# An antibody Fv against a Corallococcus nuclear transport factor 2 family protein

The binder covers a patch of helix, strand and loop on a nuclear transport factor 2 family protein from Corallococcus. This surface mixes aromatic and aliphatic side chains with acidic groups and exposed backbone.

Target sequence: MNDIRLTVEAFLQWWSSPKDFPAFSTRFAPGFSYRQEPDGMSDEDAVWFHEEKVPWTGLKVVEQEIAGNTASLVLEGDDPVTLLRMRASLKLMIQGAQVVSVSERIKILD

Starting Fv: VH: QVQLVQSGAELKKPGASVKLSCKASGYRPSSYNKSWVKQATGQGLEWIGEISPSSGRAYYNEKFKGRATLTADKSTSTAYMELRSLRSEDSAVYFCARREYFFFSGIWGTGTTVTVSS VL: DIQMTQSPSSLSASVGDRVTITCKASDHSHYITAWYQQKPGQAPRLLISGKKVLQTGVPSRFSGSGTGKDYTLTISSLQPEDFATYYCQQYYESLITFGGGTKVEIK

The predicted pose of the binder on its target:
Amino acid sequence: MNDIRLTVEAFLQWWSSPKDFPAFSTRFAPGFSYRQEPDGMSDEDAVWFHEEKVPWTGLKVVEQEIAGNTASLVLEGDDPVTLLRMRASLKLMIQGAQVVSVSERIKILD
Amino acid sequence: QVQLVQSGAELKKPGASVKLSCKASGYRPSSYNKSWVKQATGQGLEWIGEISPSSGRAYYNEKFKGRATLTADKSTSTAYMELRSLRSEDSAVYFCARREYFFFSGIWGTGTTVTVSS
Amino acid sequence: DIQMTQSPSSLSASVGDRVTITCKASDHSHYITAWYQQKPGQAPRLLISGKKVLQTGVPSRFSGSGTGKDYTLTISSLQPEDFATYYCQQYYESLITFGGGTKVEIK
């Protein structure tokens, strides 16, 4: 099944709890793009950063919009390292059951 | 154990160049940007710039742009800072530090002392 | 580059005093801020992330605030272990600037 909604749901599970969903890392397409700000790591290194960092707690999906092959997500959670509440704005491009690109921007919520 | 190990002290003459190293261990170095910070004796912290080992992209404080070059070698987990056209005011301790999101949350090298004297 | 002014550059204070340190950005109010403490021979220690969030293990006598371009660090009742140099940090679009520092000394 190539339902983009199923892939977005699986991505969200991995993003929120990567150690519980390690198989999702194989769902990134060959030659995928992943850009994360502010840290500047990209592609496979961004995936590994996400898998190695301490996950946010109290995660809430504030916005989710799917249009064609793209998904826009806004997530909010508490970062246990900085003790700040954070917002992640994500844009995904998905083809078939694979993630082709991720744009991730992190903000602080005051 | 996460740590940043910096190269040893350097004694240089004015006009020379220096290349400092910062080797990471205990974590995946390409997943984090590394900043370089200058602190002259009895002076404040001055951010020089930072490099993404992942992309090779570097950002510089305008004050050091043109004299500093930041590089990273993924295969050795080592970041480098080269500072050219050294002057006496470049005498300082130079730190590397791992940035997480917007902050330096605790992983710093022990510093490398550079002395520039005639 | 980011322009900022930290003041005072030094101060003398007694144990029990209230100490206020300020950091002002020159151009806009969208900087992400932090405060660090540095003791001689040590790396800086993150005290406050963002405007006001105390880091784990930082005593509650430390507090931070910010409005517009102005950010403050306050120590409500100075203790002997608080004699150190304090730095504000600003982050904006991959650029980082430290304030000039404030050395807090025993009177």
């Amino acid at each position: 099944m190539n339902d983009i909604r199923l892939t977005v749901e699986a991505f969200l599970q991995w993003w929120s709890s990567p150690k519980d969903f390690p198989a999702f890392s194989t769902r990134f397409a060959p030659g995928f793009s992943y850009r994360q700000e502010p840290d500047g790591m990209s592609d496979e290194d961004a995936v590994w950063f996400h898998e190695e960092k301490v996950p946010w707690t109290g995660l809430k999906v504030v916005e989710q919009e799917i249009a064609g092959n793209t998904a826009s997500l806004v997530l909010e959670g508490d970062d246990p390292v900085t003790l700040l509440r954070m917002r992640a704005s994500l844009k995904l491009m998905i083809q078939g059951a694979q993630v082709v690109s991720v744009s991730e921007r992190i903000k602080i919520l005051d | 154990q996460v740590q940043l190990v910096q190269s040893g002290a350097e004694l240089k003459k004015p006009g020379a160049s220096v290349k400092l190293s910062c080797k990471a261990s205990g974590y995946r170095p390409s997943s984090y940007n590394k900043s370089w910070v200058k602190q002259a004796t009895g002076q404040g912290l001055e951010w020089i710039g930072e490099i993404s080992p992942s992309s090779g992209r570097a950002y510089y404080n305008e004050k050091f742009k043109g004299r500093a070059t930041l590089t990273a070698d993924k295969s050795t987990s080592t970041a480098y800072m080269e500072l050219r056209s050294l002057r006496s005011e470049d005498s300082a301790v130079y730190f590397c530090a791992r940035r997480e999101y917007f902050f330096f949350s605790g992983i710093w090298g022990t510093g490398t002392t550079v002395t520039v004297s005639s | 580059d980011i322009q900022m002014t930290q003041s005072p550059s030094s101060l003398s204070a007694s144990v029990g005093d209230r100490v206020t340190i300020t950091c002002k950005a020159s151009d806009h109010s969208h900087y992400i801020t932090a405060w660090y403490q540095q003791k001689p021979g040590q790396a800086p220690r993150l005290l406050i992330s963002g405007k006001k969030v105390l880091q784990t293990g930082v005593p509650s006598r430390f507090s931070g605030s910010g409005t517009g371009k102005d950010y403050t660090l306050t120590i409500s009742s100075l203790q002997p272990e608080d004699f150190a140099t304090y730095y504000c940090q600003q982050y904006y679009e991959s650029l980082i600037t430290f304030g000039g520092g404030t050395k807090v000394e025993i009177k």

Numbering runs sequentially along each chain, without an antibody numbering scheme. Binder residues are labelled heavy-chain or light-chain; all others belong to the target. Every structure and every effect on binding here is computed, not measured.

Initially, heavy-chain CDR-H1 lies against Asp45, Trp48 and Phe49, CDR-H2 follows Gly40 to Ser42, and CDR-H3 reaches from Pro38 to Ile108. The light chain covers Thr82 to Leu84. Each design is compared with the baseline, the best design so far.

## 1. Heavy-chain Y101F

Y101F is predicted to destabilize the complex greatly. Heavy-chain Tyr101, in CDR-H3, packs against Phe49, Met86 and Ile106 and hydrogen-bonds to Trp56 and, through its backbone, Asp39. Phenylalanine lacks only the hydroxyl, yet the variant cannot be placed reliably, suggesting that this group helps anchor the loop.

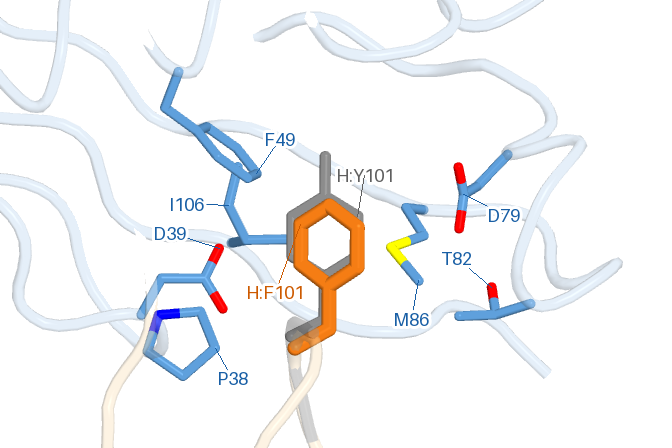
Heavy-chain Y101F near Asp39, Phe49, Met86 and Ile106, with the old side chain gray, the new one orange and target residues blue. The close-ups each come from a single predicted structure, whose polar contacts are dashed; some don't hold up in repeat predictions, and the text doesn't count them.

## 2. Heavy-chain Y101I + light-chain Q55E

This pair is also predicted to be strongly destabilizing, and no dependable pose emerges. Isoleucine removes both ring and hydroxyl. In CDR-L2, glutamate replaces light-chain Gln55, which hydrogen-bonds to the Thr82 backbone, with a charged group that cannot donate such a bond. Either mutation could contribute.

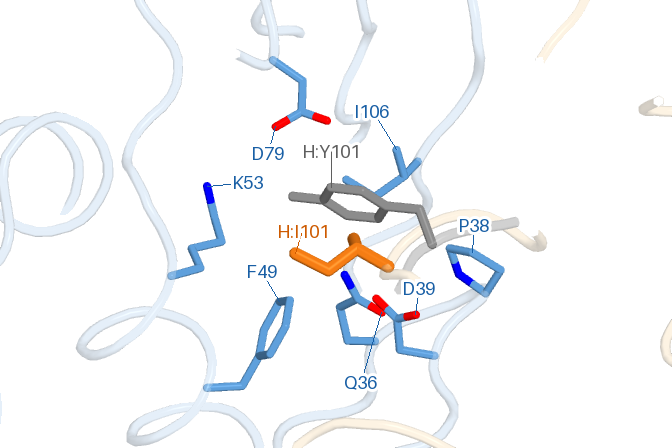
Heavy-chain Y101I, laid onto the earlier pose, near Asp39, Phe49 and Ile106.

## 3. Heavy-chain S31I + light-chain I32A

Together these mutations are predicted to stabilize the complex, and both enter the baseline. Heavy-chain Ser31 touches Phe49 and hydrogen-bonds to the Asp45 backbone; isoleucine instead packs against Met41, Asp45 and Trp48. Light-chain Ala32 nearly gives up the Ile108 contact, and heavy-chain Arg99 loses its salt bridge to Asp39. The new hydrophobic packing plausibly outweighs these losses, though neither mutation is tested alone.

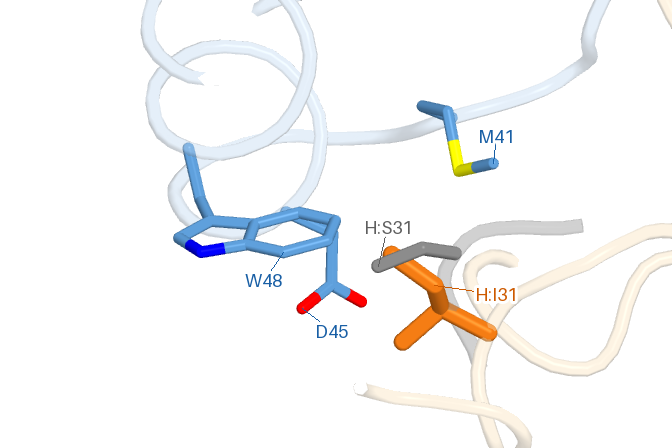
Heavy-chain S31I beside Met41, Asp45 and Trp48, with the old binder laid onto the new pose.

## 4. Heavy-chain F103Y

A large destabilization is predicted for F103Y. Heavy-chain Phe103, in CDR-H3, rests on both Leu84 and Ile108, whereas tyrosine keeps only Leu84. A hydroxyl probably fits poorly between these nonpolar side chains.

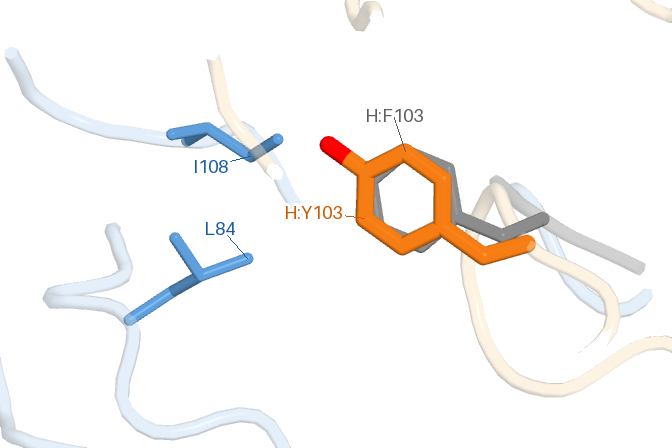
Heavy-chain F103Y beside Leu84 and Ile108.

## 5. Heavy-chain Y32H + Y101F

The pair is predicted to destabilize the complex. Heavy-chain Tyr32 packs against Met41 and Phe49, which the smaller histidine only grazes. Heavy-chain Phe101 keeps the backbone bond to Asp39 but loses the Trp56 bond and trades Thr82, Met86 and Ile106 for Val81. New CDR-H2 contacts with Glu37 apparently do not compensate.

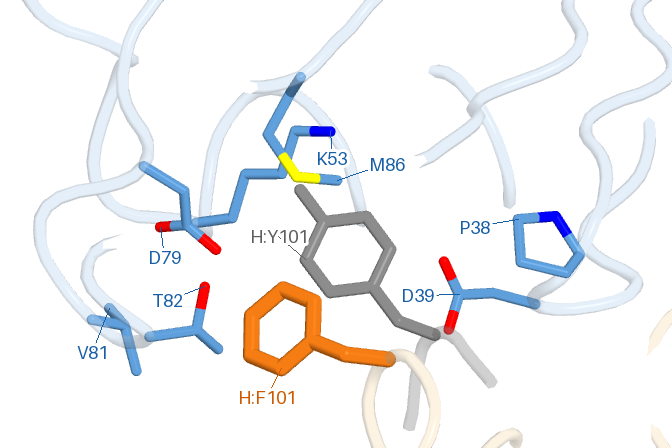
Heavy-chain Y101F near Asp39, Val81, Thr82 and Met86.

## 6. Heavy-chain F102P + light-chain V53A

Predicted stability is essentially unchanged, so the baseline stays. The pose shifts: heavy-chain Phe102 covers Pro38, Lys107 and Ile108, while proline sits on Thr82, and light-chain position 53 moves from Leu84 to Thr82 and Leu83. CDR-H3 loses hydrogen bonds to Pro38 and Asp39, perhaps offset by a new salt bridge from heavy-chain Arg57 to Glu37.

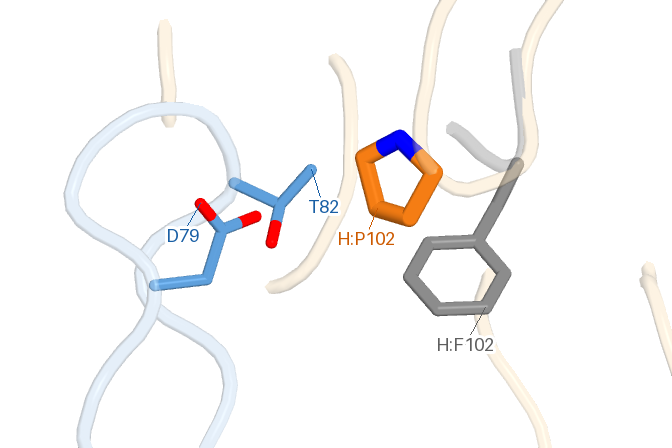
Heavy-chain F102P near Asp79 and Thr82, with the old binder laid onto the new pose.

## 7. Light-chain E93R

This charge reversal in CDR-L3 is predicted to destabilize the complex sharply. Light-chain Glu93 only brushes Glu37, and arginine finds no lasting partner despite its complementary charge. Farther away, the light chain gains bonds to Thr82 while heavy-chain Arg28 loses its salt bridge to Asp45. The local contacts do not explain so large an effect.

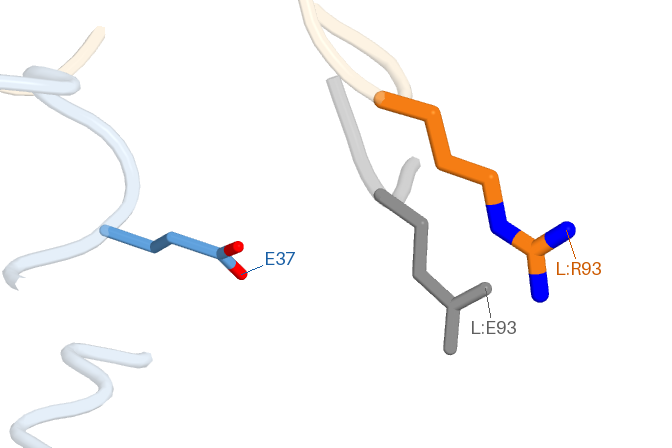
Light-chain E93R near Glu37.

## 8. Heavy-chain N33F + light-chain Y91K

These mutations are predicted to be highly destabilizing. Heavy-chain Asn33 lies lightly against Pro38, Asp39 and Gly40, and phenylalanine packs onto the last two. In CDR-L3, however, lysine loses most of the packing that light-chain Tyr91 makes with Pro38. Proline stacks well against aromatic rings, so that loss may matter, although the two effects cannot be separated.

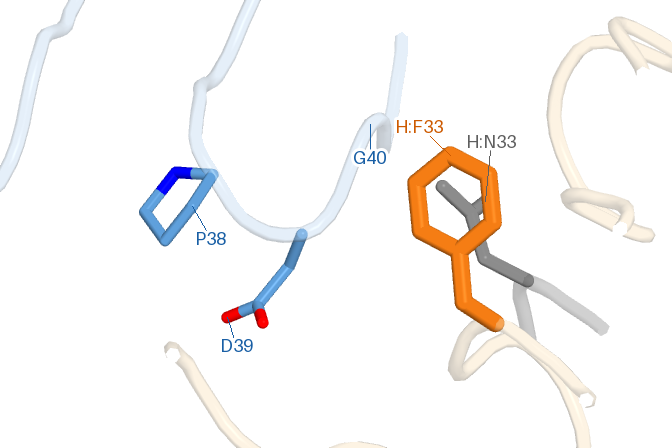
Heavy-chain N33F beside Pro38, Asp39 and Gly40.

## 9. Heavy-chain S52E + R57K

This CDR-H2 pair is predicted to stabilize the complex and is carried forward. Heavy-chain Ser52 hydrogen-bonds to the Gly40 backbone; glutamate packs on Gly40 and forms a salt bridge with Arg35. Heavy-chain Arg57 sits near that same positive residue, whereas lysine makes no persistent contact. Replacing repulsion with attraction is the likely benefit, with the credit belonging to the pair.

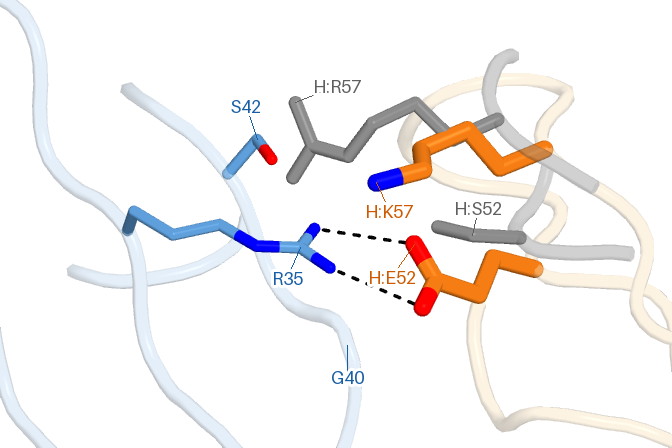
Heavy-chain S52E + R57K near Arg35, Gly40 and Ser42.

## 10. Heavy-chain Y101F

On the new baseline, Y101F is predicted to destabilize the complex. The ring still packs against Pro38, Met86 and Ile106, and the backbone still bonds to Asp39. The Trp56 hydrogen bond and the contacts with Asp79 and Thr82 disappear. With so much else preserved, this is the clearest evidence that the hydroxyl matters.

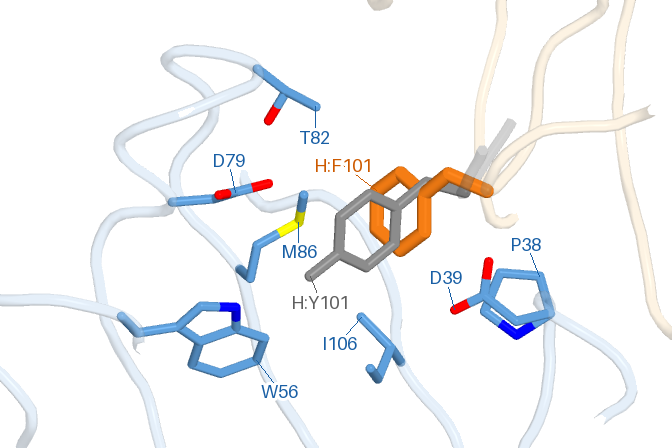
Heavy-chain Y101F near Trp56, Asp79, Thr82, Met86 and Ile106.

## 11. Heavy-chain F103Y

F103Y is again predicted to be destabilizing. This time tyrosine keeps Ile108 and loses Leu84, the reverse of design 4, and heavy-chain Tyr101 loses touch with Asp79. In both settings, only phenylalanine spans the two hydrophobic residues.

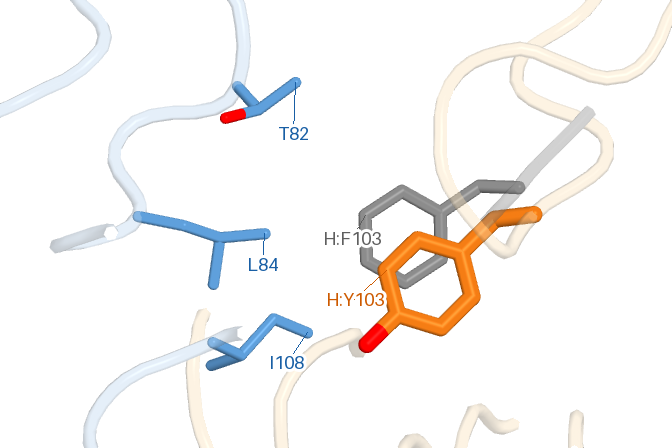
Heavy-chain F103Y near Thr82, Leu84 and Ile108.

## 12. Heavy-chain Y101F + F102P

The prediction for this pair is a large destabilization. Heavy-chain Phe101 loses the hydrogen bonds to both Trp56 and Asp39, while proline exchanges Pro38 and Lys107 for Leu84, keeping Ile108. The salt bridge from heavy-chain Lys74 to Asp45 also goes. Comparison with design 10 suggests that proline adds to the cost, perhaps by constraining the loop backbone.

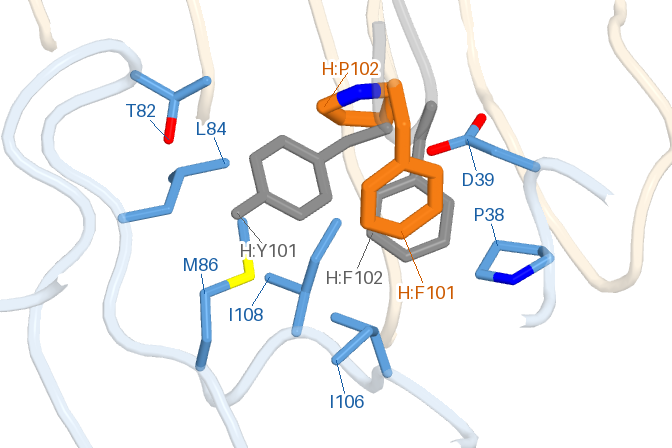
Heavy-chain Y101F + F102P near Pro38, Asp39, Leu84 and Ile108.

## 13. Heavy-chain Y32H + N33Y

These CDR-H1 mutations are predicted to destabilize the complex severely, leaving the pose uncertain. Histidine replaces the ring that packs on Met41 and Phe49, and tyrosine adds bulk beside Pro38 to Gly40. Weaker packing and crowding are both possible causes.

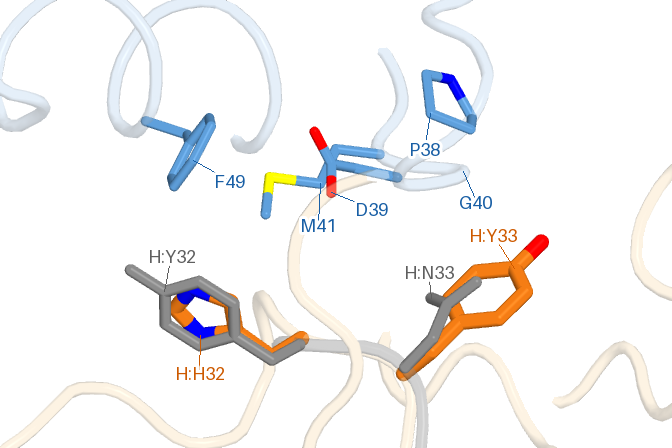
Heavy-chain Y32H + N33Y near Pro38, Asp39, Gly40, Met41 and Phe49.

## 14. Heavy-chain Y32F + N33D

A large destabilization is predicted here too. Neither new residue holds a contact with the target, so the packing on Met41 and Phe49 is gone, and heavy-chain Glu52 loses its salt bridge to Arg35. Aspartate may be repelled by Asp39, but the missing tyrosine hydroxyl could also contribute.

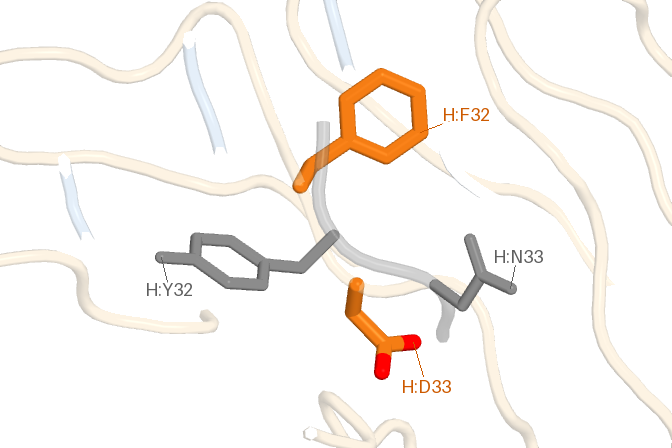
Heavy-chain Y32F + N33D, with the old binder laid onto the new pose and no target residue close enough to draw.

## 15. Heavy-chain F102P + light-chain L95I

This combination is predicted to be strongly destabilizing, and its placement is unreliable. Proline removes the aromatic ring from Pro38, Lys107 and Ile108, while light-chain Leu95 has no regular target contact to lose. Proline is the likelier cause, though design 6 shows that it can be tolerated in another setting.

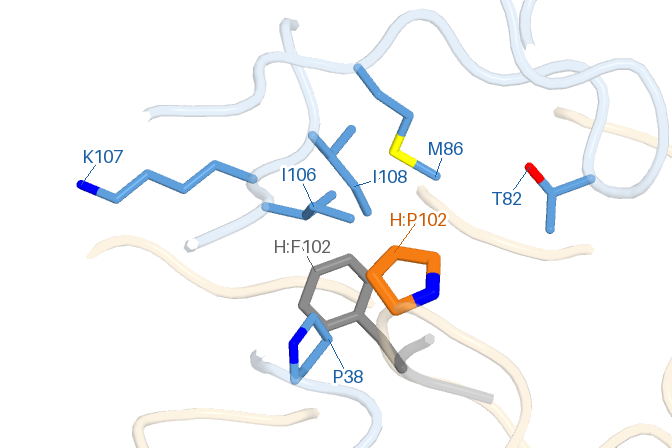
Heavy-chain F102P, laid onto the earlier pose, near Pro38, Lys107 and Ile108.

## 16. Light-chain I96Y

I96Y is predicted to destabilize the complex. Neither side chain at this CDR-L3 position keeps contact with the target, but light-chain Tyr91 loses its packing on Pro38. The larger ring may act indirectly by rearranging its neighbours.

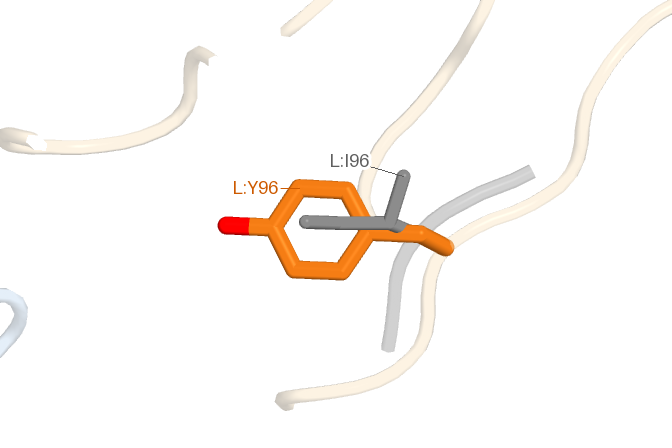
Light-chain I96Y, with no target residue close enough to draw.

## 17. Heavy-chain E100L

E100L is predicted to stabilize the complex and joins the baseline. Heavy-chain Glu100, in CDR-H3, skims the similarly charged Asp39, whereas leucine packs against Phe49 and Val81. Light-chain Gln55 also regains its bond to the Thr82 backbone. This single mutation probably both removes an unfavorable charge and covers a hydrophobic patch.

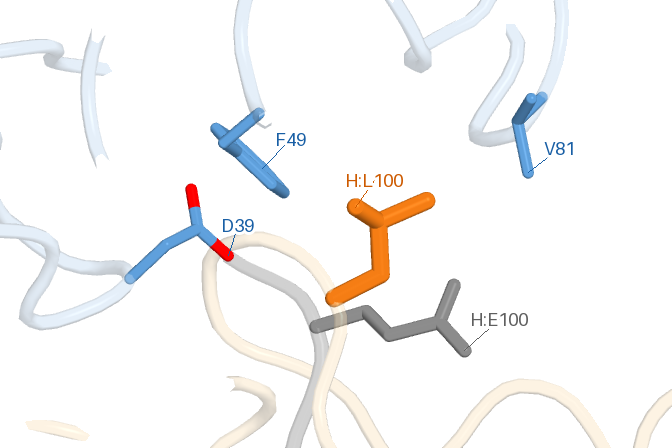
Heavy-chain E100L near Asp39, Phe49 and Val81.

## The final design

The best design carries heavy-chain S31I + S52E + R57K + E100L and light-chain I32A. Its interface is modelled with confidence, and the complex is predicted to be far more stable than the starting one.

Final Fv: VH: QVQLVQSGAELKKPGASVKLSCKASGYRPSIYNKSWVKQATGQGLEWIGEIEPSSGKAYYNEKFKGRATLTADKSTSTAYMELRSLRSEDSAVYFCARRLYFFFSGIWGTGTTVTVSS VL: DIQMTQSPSSLSASVGDRVTITCKASDHSHYATAWYQQKPGQAPRLLISGKKVLQTGVPSRFSGSGTGKDYTLTISSLQPEDFATYYCQQYYESLITFGGGTKVEIK

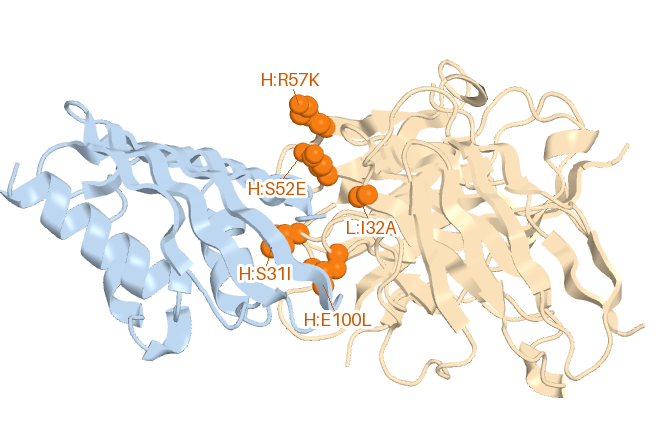
The final complex, with the target pale blue, the binder pale orange and side chains that differ from the start as orange spheres.

## What this target wants from a binder

The predictions favor a hydrophobic CDR-H3 with a polar anchor: heavy-chain Leu100 on Phe49 and Val81, heavy-chain Tyr101 packing on Met86 and Ile106 while bonding to Trp56, and heavy-chain Phe103 spanning Leu84 and Ile108. Phenylalanine is also the safer choice at heavy-chain position 102.

Around this core, they favor an aliphatic residue at heavy-chain 31 and tyrosine at heavy-chain 32 against Met41 and Trp48, an acid at heavy-chain 52 facing Arg35, and an aromatic ring at light-chain 91 on Pro38. These preferences are less certain because they come from paired mutations. Heavy-chain Ser54 and Lys74 supply polar partners for Asp45, though neither is varied.

The predictions argue against removing the hydroxyl at heavy-chain 101, adding one at heavy-chain 103, or placing like charges near Arg35 and Asp39. Heavy-chain Asn33 is best kept, since every pair that makes it bulky or acidic fares poorly. Even with little or no direct contact, arginine at light-chain 93 and tyrosine at light-chain 96 are predicted to destabilize the complex.